The target is an SsgA family sporulation/cell division regulator: MSVVEQYARAHILTDGDLPDQDDGGAIPVVLRYDPQLDPSKVCVALPGRGGRASGSREWTFSRELLEQGLRAPAGSGEVRVWPCGRVQAVVEFHSPQGCSVVQFENKALIRFLRRTYAATAQPVAH

The starting design is a 65-residue minibinder: QSAEAKRLVRIFKKIFARMAKEYGLTPALRKLKKKMERLFEDALKHGRSYDEVRDEWYKMFEGYD

The two are predicted to dock like this:
Amino acid sequence: MSVVEQYARAHILTDGDLPDQDDGGAIPVVLRYDPQLDPSKVCVALPGRGGRASGSREWTFSRELLEQGLRAPAGSGEVRVWPCGRVQAVVEFHSPQGCSVVQFENKALIRFLRRTYAATAQPVAH
Amino acid sequence: QSAEAKRLVRIFKKIFARMAKEYGLTPALRKLKKKMERLFEDALKHGRSYDEVRDEWYKMFEGYD
């Protein structure tokens, strides 16, 4: 079993209690799956508040929640996921500093999920 | 109109703009745009919460295909 780590470009639409920024370019977000730690969970890491490289933030939540949220709104605890049309998804990350709203291309999330399932398969060497 | 409501409206306008860029401004998105304008107007008038606006926004998209 191996760790899956994927960088995805996403747009932070709001970031807790920080003022909105009008020049929203895509930022790198880390998607991680470690089946040795918990095969049912995924982790999303945002860069530090205000886009800083240090002080990254992480949320760990059910892989099933991510899958369900790509089809219809789903949420548990600190994380909500909901589809936004056919090609985008929104993930809400709740914290004491408020709600961070991040928009992803859903193809990136689907690719990550496929990789997490491949990581738990026992492949025949090819 | 509260500062929070204005911020939320701006966020959802950004979401719509990215959808229009991705899909093109199809007849279906034009119809959704008018519903969105009503939602945004109502949210600004009544100072609606983020959760309320998100839930209404999603309902508008449930039939979009």

The site is mostly target strands and loops, with hydrophobic residues such as L13, W82 and V90 and charged ones such as D20, R86 and E92. Every structure and binding effect here is a computational prediction, not a measurement. Each mutant is compared with the parent sequence, the best design up to that point. Substitutions are always in the binder.

## Mutant 1

Does R7M + D65N, in helix 1 and at the C-terminus, make the binder bind better?

Result: No, predicted binding stays about the same. Each substitution removes a charge, but neither design has a reliable placement on the target, so there are no contacts to compare. The parent sequence stays.

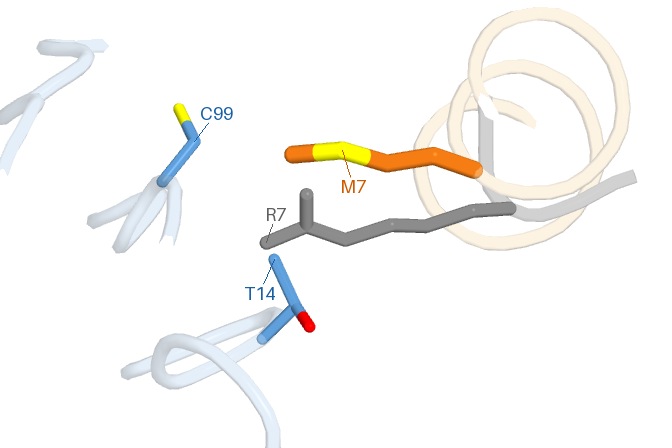
R7M near target T14 and C99, with the old binder overlaid on the new pose; old side chains are gray, new ones orange and target residues blue. These views use one predicted model apiece and draw its polar contacts as dashes; only those that persist from model to model count as bonds in the text.

## Mutant 2

What consequence does R7M + I11V, both in helix 1, have for binding?

Result: Essentially none is predicted. Valine shortens the hydrophobic side chain at position 11, but the pose remains uncertain, so this says little about either position. Neither substitution is kept.

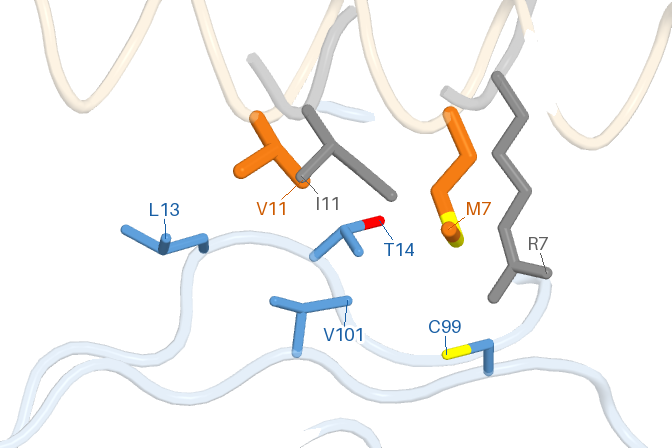
R7M + I11V near target L13, T14, C99 and V101, with the old binder overlaid on the new pose.

## Mutant 3

Does I15L + Y64F, in helices 1 and 3, give a better or a worse binder?

Result: A better binder is predicted, and a credible pose appears. Binder L15 nestles against target L13, W82, C84, V90 and Q103, while binder F64 only grazes target G85 and R86. Leucine branches farther from the backbone than isoleucine and may fit this largely hydrophobic patch better, though the two substitutions cannot be credited separately. Both enter the parent sequence.

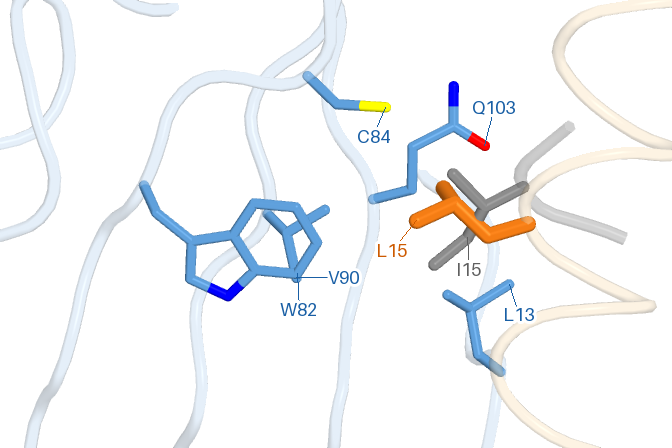
I15L with target L13, W82, C84, V90 and Q103.

## Mutant 4

How does Y50G, in helix 3, affect complex formation?

Result: Complex formation is predicted to be disfavoured. Binder Y50 lies against target E92 and hydrogen-bonds to it, whereas glycine makes no lasting contact and may also loosen the helix. Binder R7 trades its hydrogen bonds to target T14 and G16 for a salt bridge with E92. Tyrosine stays.

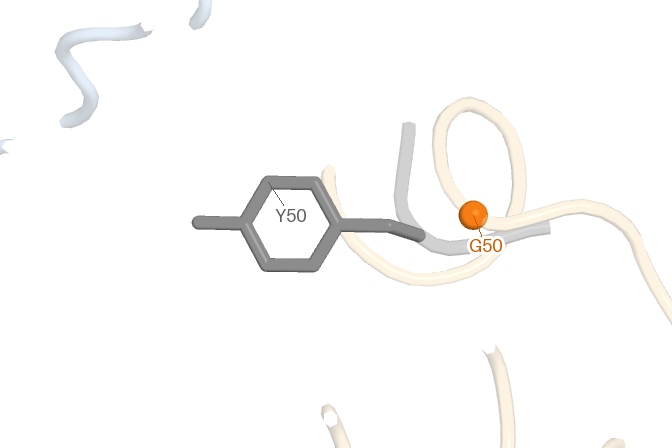
Y50G with the old binder overlaid on the new pose and no target residue close enough to draw.

## Mutant 5

Does R7Q + F64I, in helices 1 and 3, reduce binding?

Result: Yes, it is predicted to, and the pose becomes uncertain. In the parent sequence, R7 hydrogen-bonds to target T14 and the G16 backbone, which the shorter glutamine may struggle to reach. Losing the aromatic ring at 64 could also be responsible. Both are discarded.

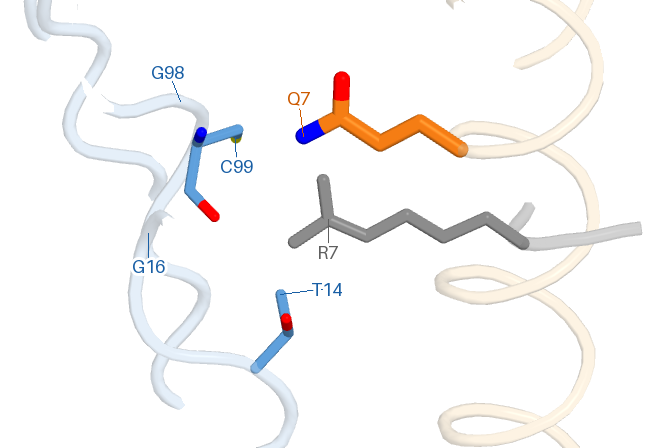
R7Q with target T14, G16, G98 and C99.

## Mutant 6

Does E22K + R54M, in helices 1 and 3, improve binding?

Result: No, the mutant is predicted to bind worse. Binder K22 turns a like-charge encounter with target E105 into a salt bridge. Binder M54 still touches target W82 but lacks arginine's salt bridge to target E92, and binder R7 loses its hydrogen bonds. The losses seem to outweigh the new charge pair, and neither substitution is kept.

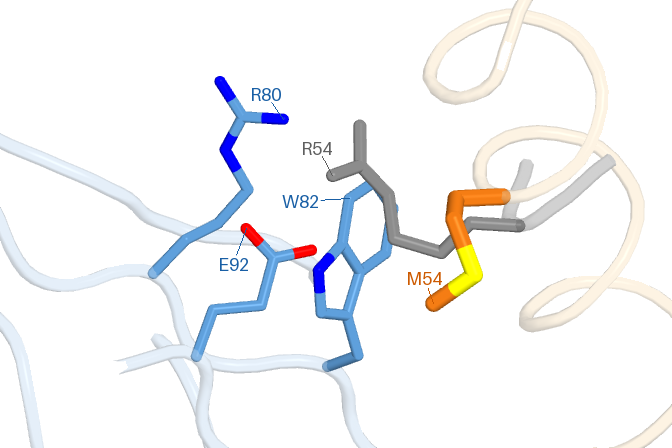
R54M with target R80, W82 and E92.

## Mutant 7

What does R54I alone do to binding?

Result: Predicted binding becomes weaker. Isoleucine rests on target P73 and W82 and removes a positive charge near target R80, which now pairs with binder D51. Yet the bridge from position 54 to target E92 and the hydrogen bonds of binder R7 disappear again. Arginine probably stays ahead because it offers both packing and a charge for E92, and it is retained.

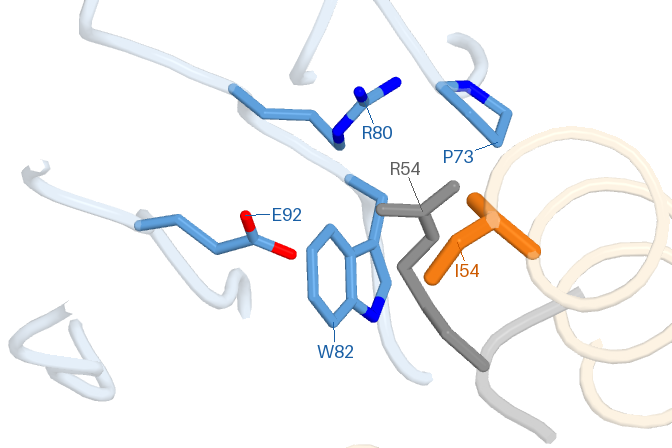
R54I with target P73, R80, W82 and E92.

## Mutant 8

Is the binder better or worse with L15Y, in helix 1?

Result: Far worse, by prediction, with no dependable pose. The patch that holds leucine, around target L13, W82 and V90, probably cannot accommodate a bulky ring with a polar hydroxyl. Leucine stays.

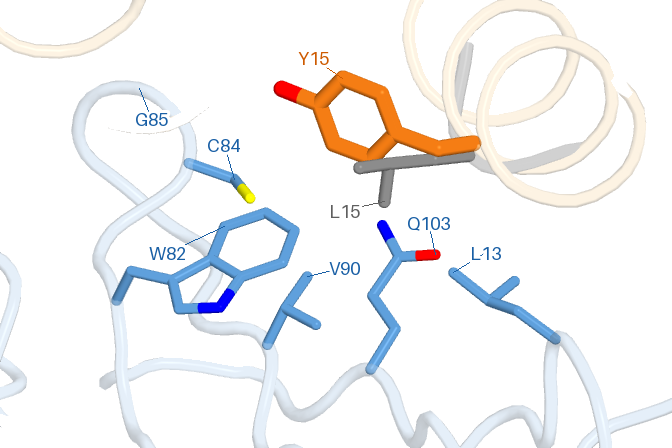
L15Y with target L13, W82, C84, G85, V90 and Q103.

## Mutant 9

What outcome does F64R, late in helix 3, have for complex formation?

Result: The complex is predicted to be less favoured, and its pose is uncertain. Binder F64 merely brushes target G85 and R86, so lost contacts explain little. A positive charge may be unwelcome near R86, or the ring may support the binder's own fold. The substitution is dropped.

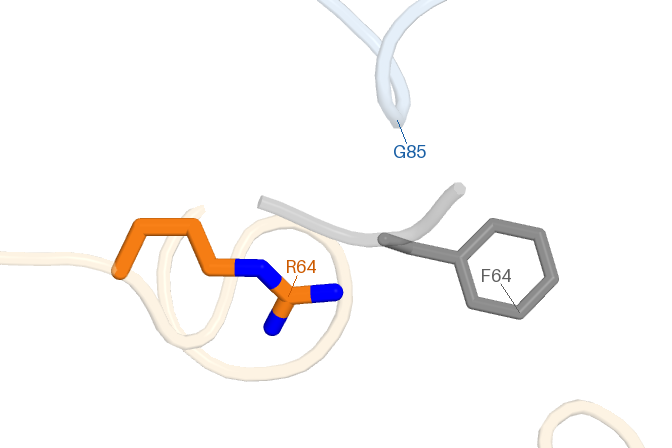
F64R near target G85, with the mutant overlaid on the parent sequence's pose.

## Mutant 10

Does D65N, on its own in the C-terminal loop, reduce binding?

Result: No, it is predicted to increase it. Binder D65 leans on target R86, whereas N65 lightly touches target G85. Binder Y58 gains contact with target W82, and binder Y23 loses contact with target V87. These shifts do not clearly explain why removing an acid beside an arginine helps. D65N, which showed no benefit alongside R7M in the starting design, joins the parent sequence.

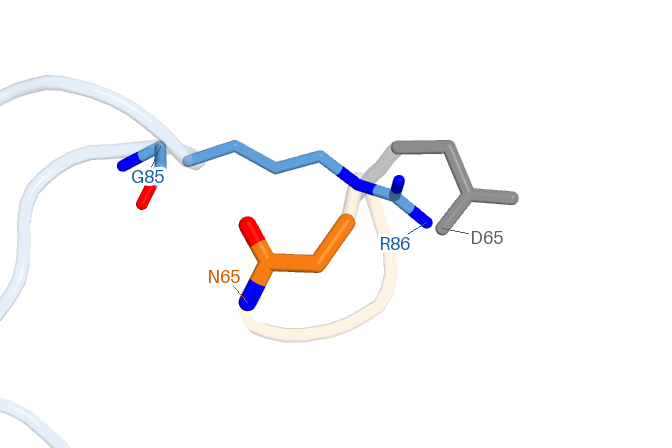
D65N with target G85 and R86, with the old binder overlaid on the new pose.

## Mutant 11

Does Y23K, in helix 1, make the binder bind better?

Result: No, it is predicted to bind far worse. The tyrosine lies against target R86, and aromatic rings make good partners for arginine. Lysine hardly reaches R86 and probably repels it, while binder Y58 slips off target W82. Tyrosine stays.

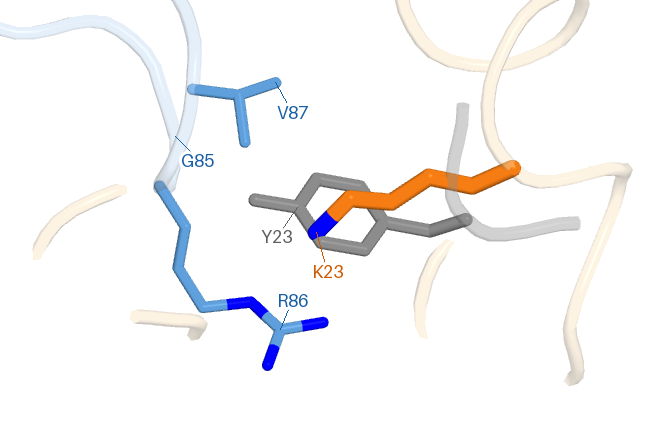
Y23K with target G85, R86 and V87.

## Mutant 12

What consequence does I11A, in helix 1, have for binding?

Result: Predicted binding becomes much weaker. Alanine still touches target L13 and T14 and adds V101. However, binder L15 loses target W82, and binder R7 loses its hydrogen bond to target T14 and its salt bridge to target D20. Despite new contacts elsewhere, the small side chain seems to let the helix settle less favourably. Isoleucine stays.

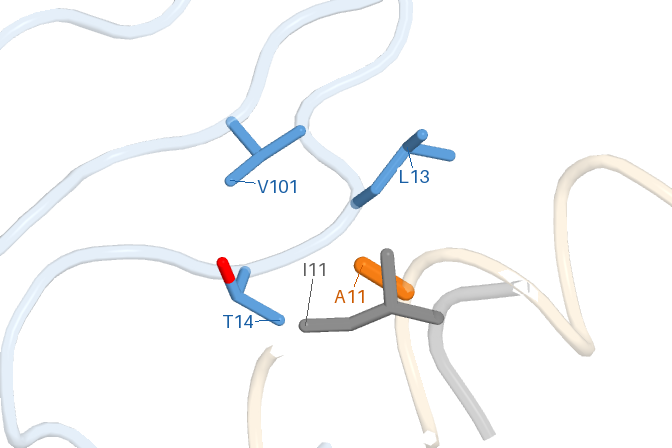
I11A with target L13, T14 and V101.

## Mutant 13

Does L15M + R54D, in helices 1 and 3, make a better or a worse binder?

Result: A far worse one is predicted, without a trustworthy pose. Methionine replaces leucine's branched shape with a flexible chain, and aspartate puts a negative charge where arginine pairs with target E92. The charge reversal is a plausible cause, but the two effects cannot be separated. Both are discarded.

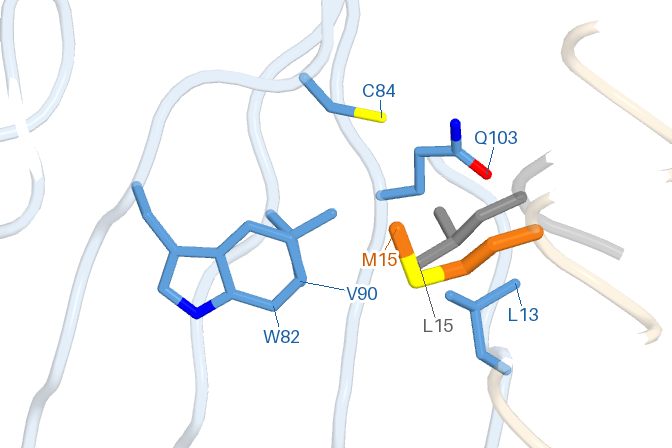
L15M with target L13, W82, C84, V90 and Q103.

## Mutant 14

How does complex formation respond to Y50H, in helix 3?

Result: It is predicted to be strongly disfavoured, and no reliable pose remains. Binder Y50 hydrogen-bonds to target E92 and lies against both E92 and V101. Histidine is aromatic too, but may be too short and polar to do both jobs. Tyrosine stays.

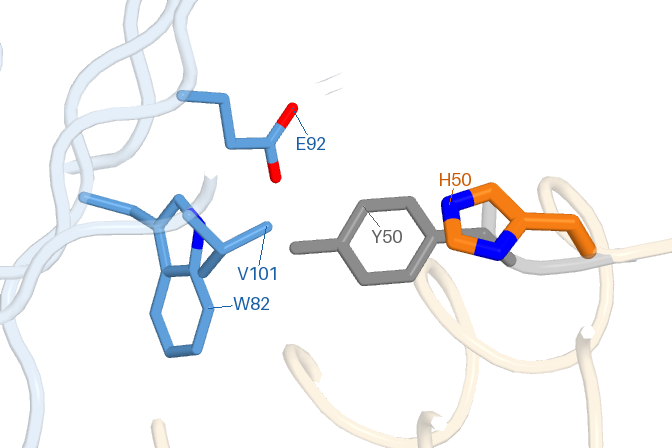
Y50H near target W82, E92 and V101, with the mutant overlaid on the parent sequence's pose.

## Mutant 15

Does F61T, in helix 3, reduce binding?

Result: No, predicted binding increases. Neither side chain keeps in contact with the target. Binder N65 settles closer to target G85, while binder Y58 leaves target W82. The effect is presumably indirect, and the contacts do not account for it. F61T is carried forward.

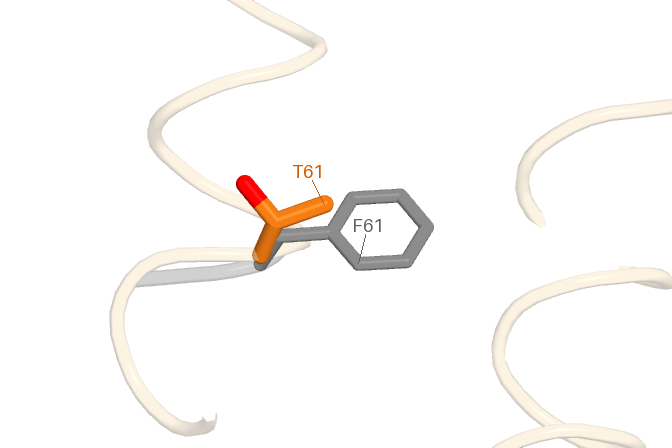
F61T, with no target residue close enough to draw.

## Mutant 16

Does F40I, in helix 2, improve binding?

Result: Yes, predicted binding goes up. Neither residue has lasting contact with the target, but helix 1 adjusts: binder R7, I11 and K14 gain packing against target T14, V101 and H11, respectively. Binder R7 gives up target D20, and binder F12 leaves target W82. Repacking within the binder may be the cause. F40I is kept.

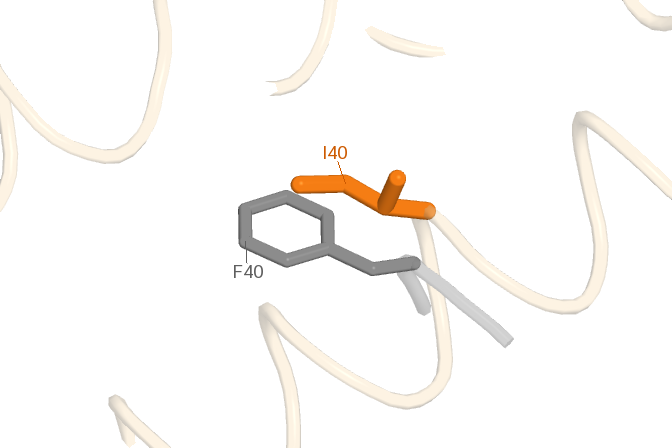
F40I, with no target residue close enough to draw.

## The resulting design

The best design carries I15L + F40I + F61T + Y64F + D65N: QSAEAKRLVRIFKKLFARMAKEYGLTPALRKLKKKMERLIEDALKHGRSYDEVRDEWYKMTEGFN

It is predicted to bind far better than the starting design, with a confidently modelled interface.

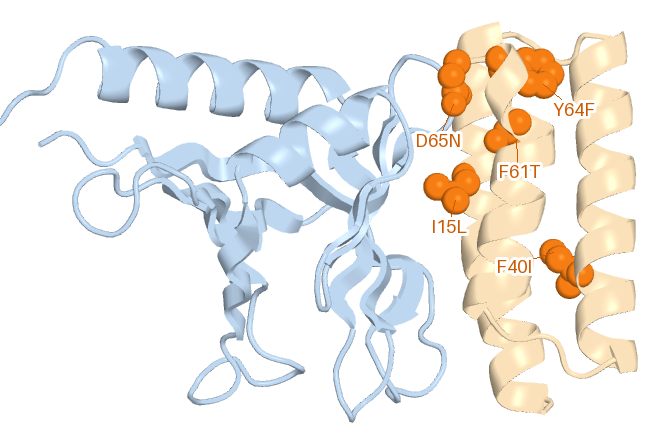
The final complex, with the target pale blue, the binder pale orange and side chains that differ from the start as orange spheres.

## What this target wants

The predictions favour a hydrophobic centre on binder helix 1, with leucine at 15 against target L13, W82 and V90, and isoleucine at 11 against target L13, T14 and V101. In the final model, binder M19 and W57 extend this packing to target C84.

Polar contacts surround that centre. On helix 3, the predictions favour tyrosine at 50 and arginine at 54, both engaging target E92. On helix 1, they favour tyrosine at 23 for target R86. Binder R7 hydrogen-bonds to target T14 and G16, and binder R10, R18 and E22 form salt bridges with target D20, E105 and R86, though none of these is tested alone. Neutral asparagine is preferred over aspartate at 65, beside target G85, and side chains smaller than phenylalanine do better at 40 and 61, away from direct contact.

The predictions argue against alanine at 11, tyrosine at 15, glycine or histidine at 50, giving up arginine at 54, and positive charges at 23 or 64, near target R86.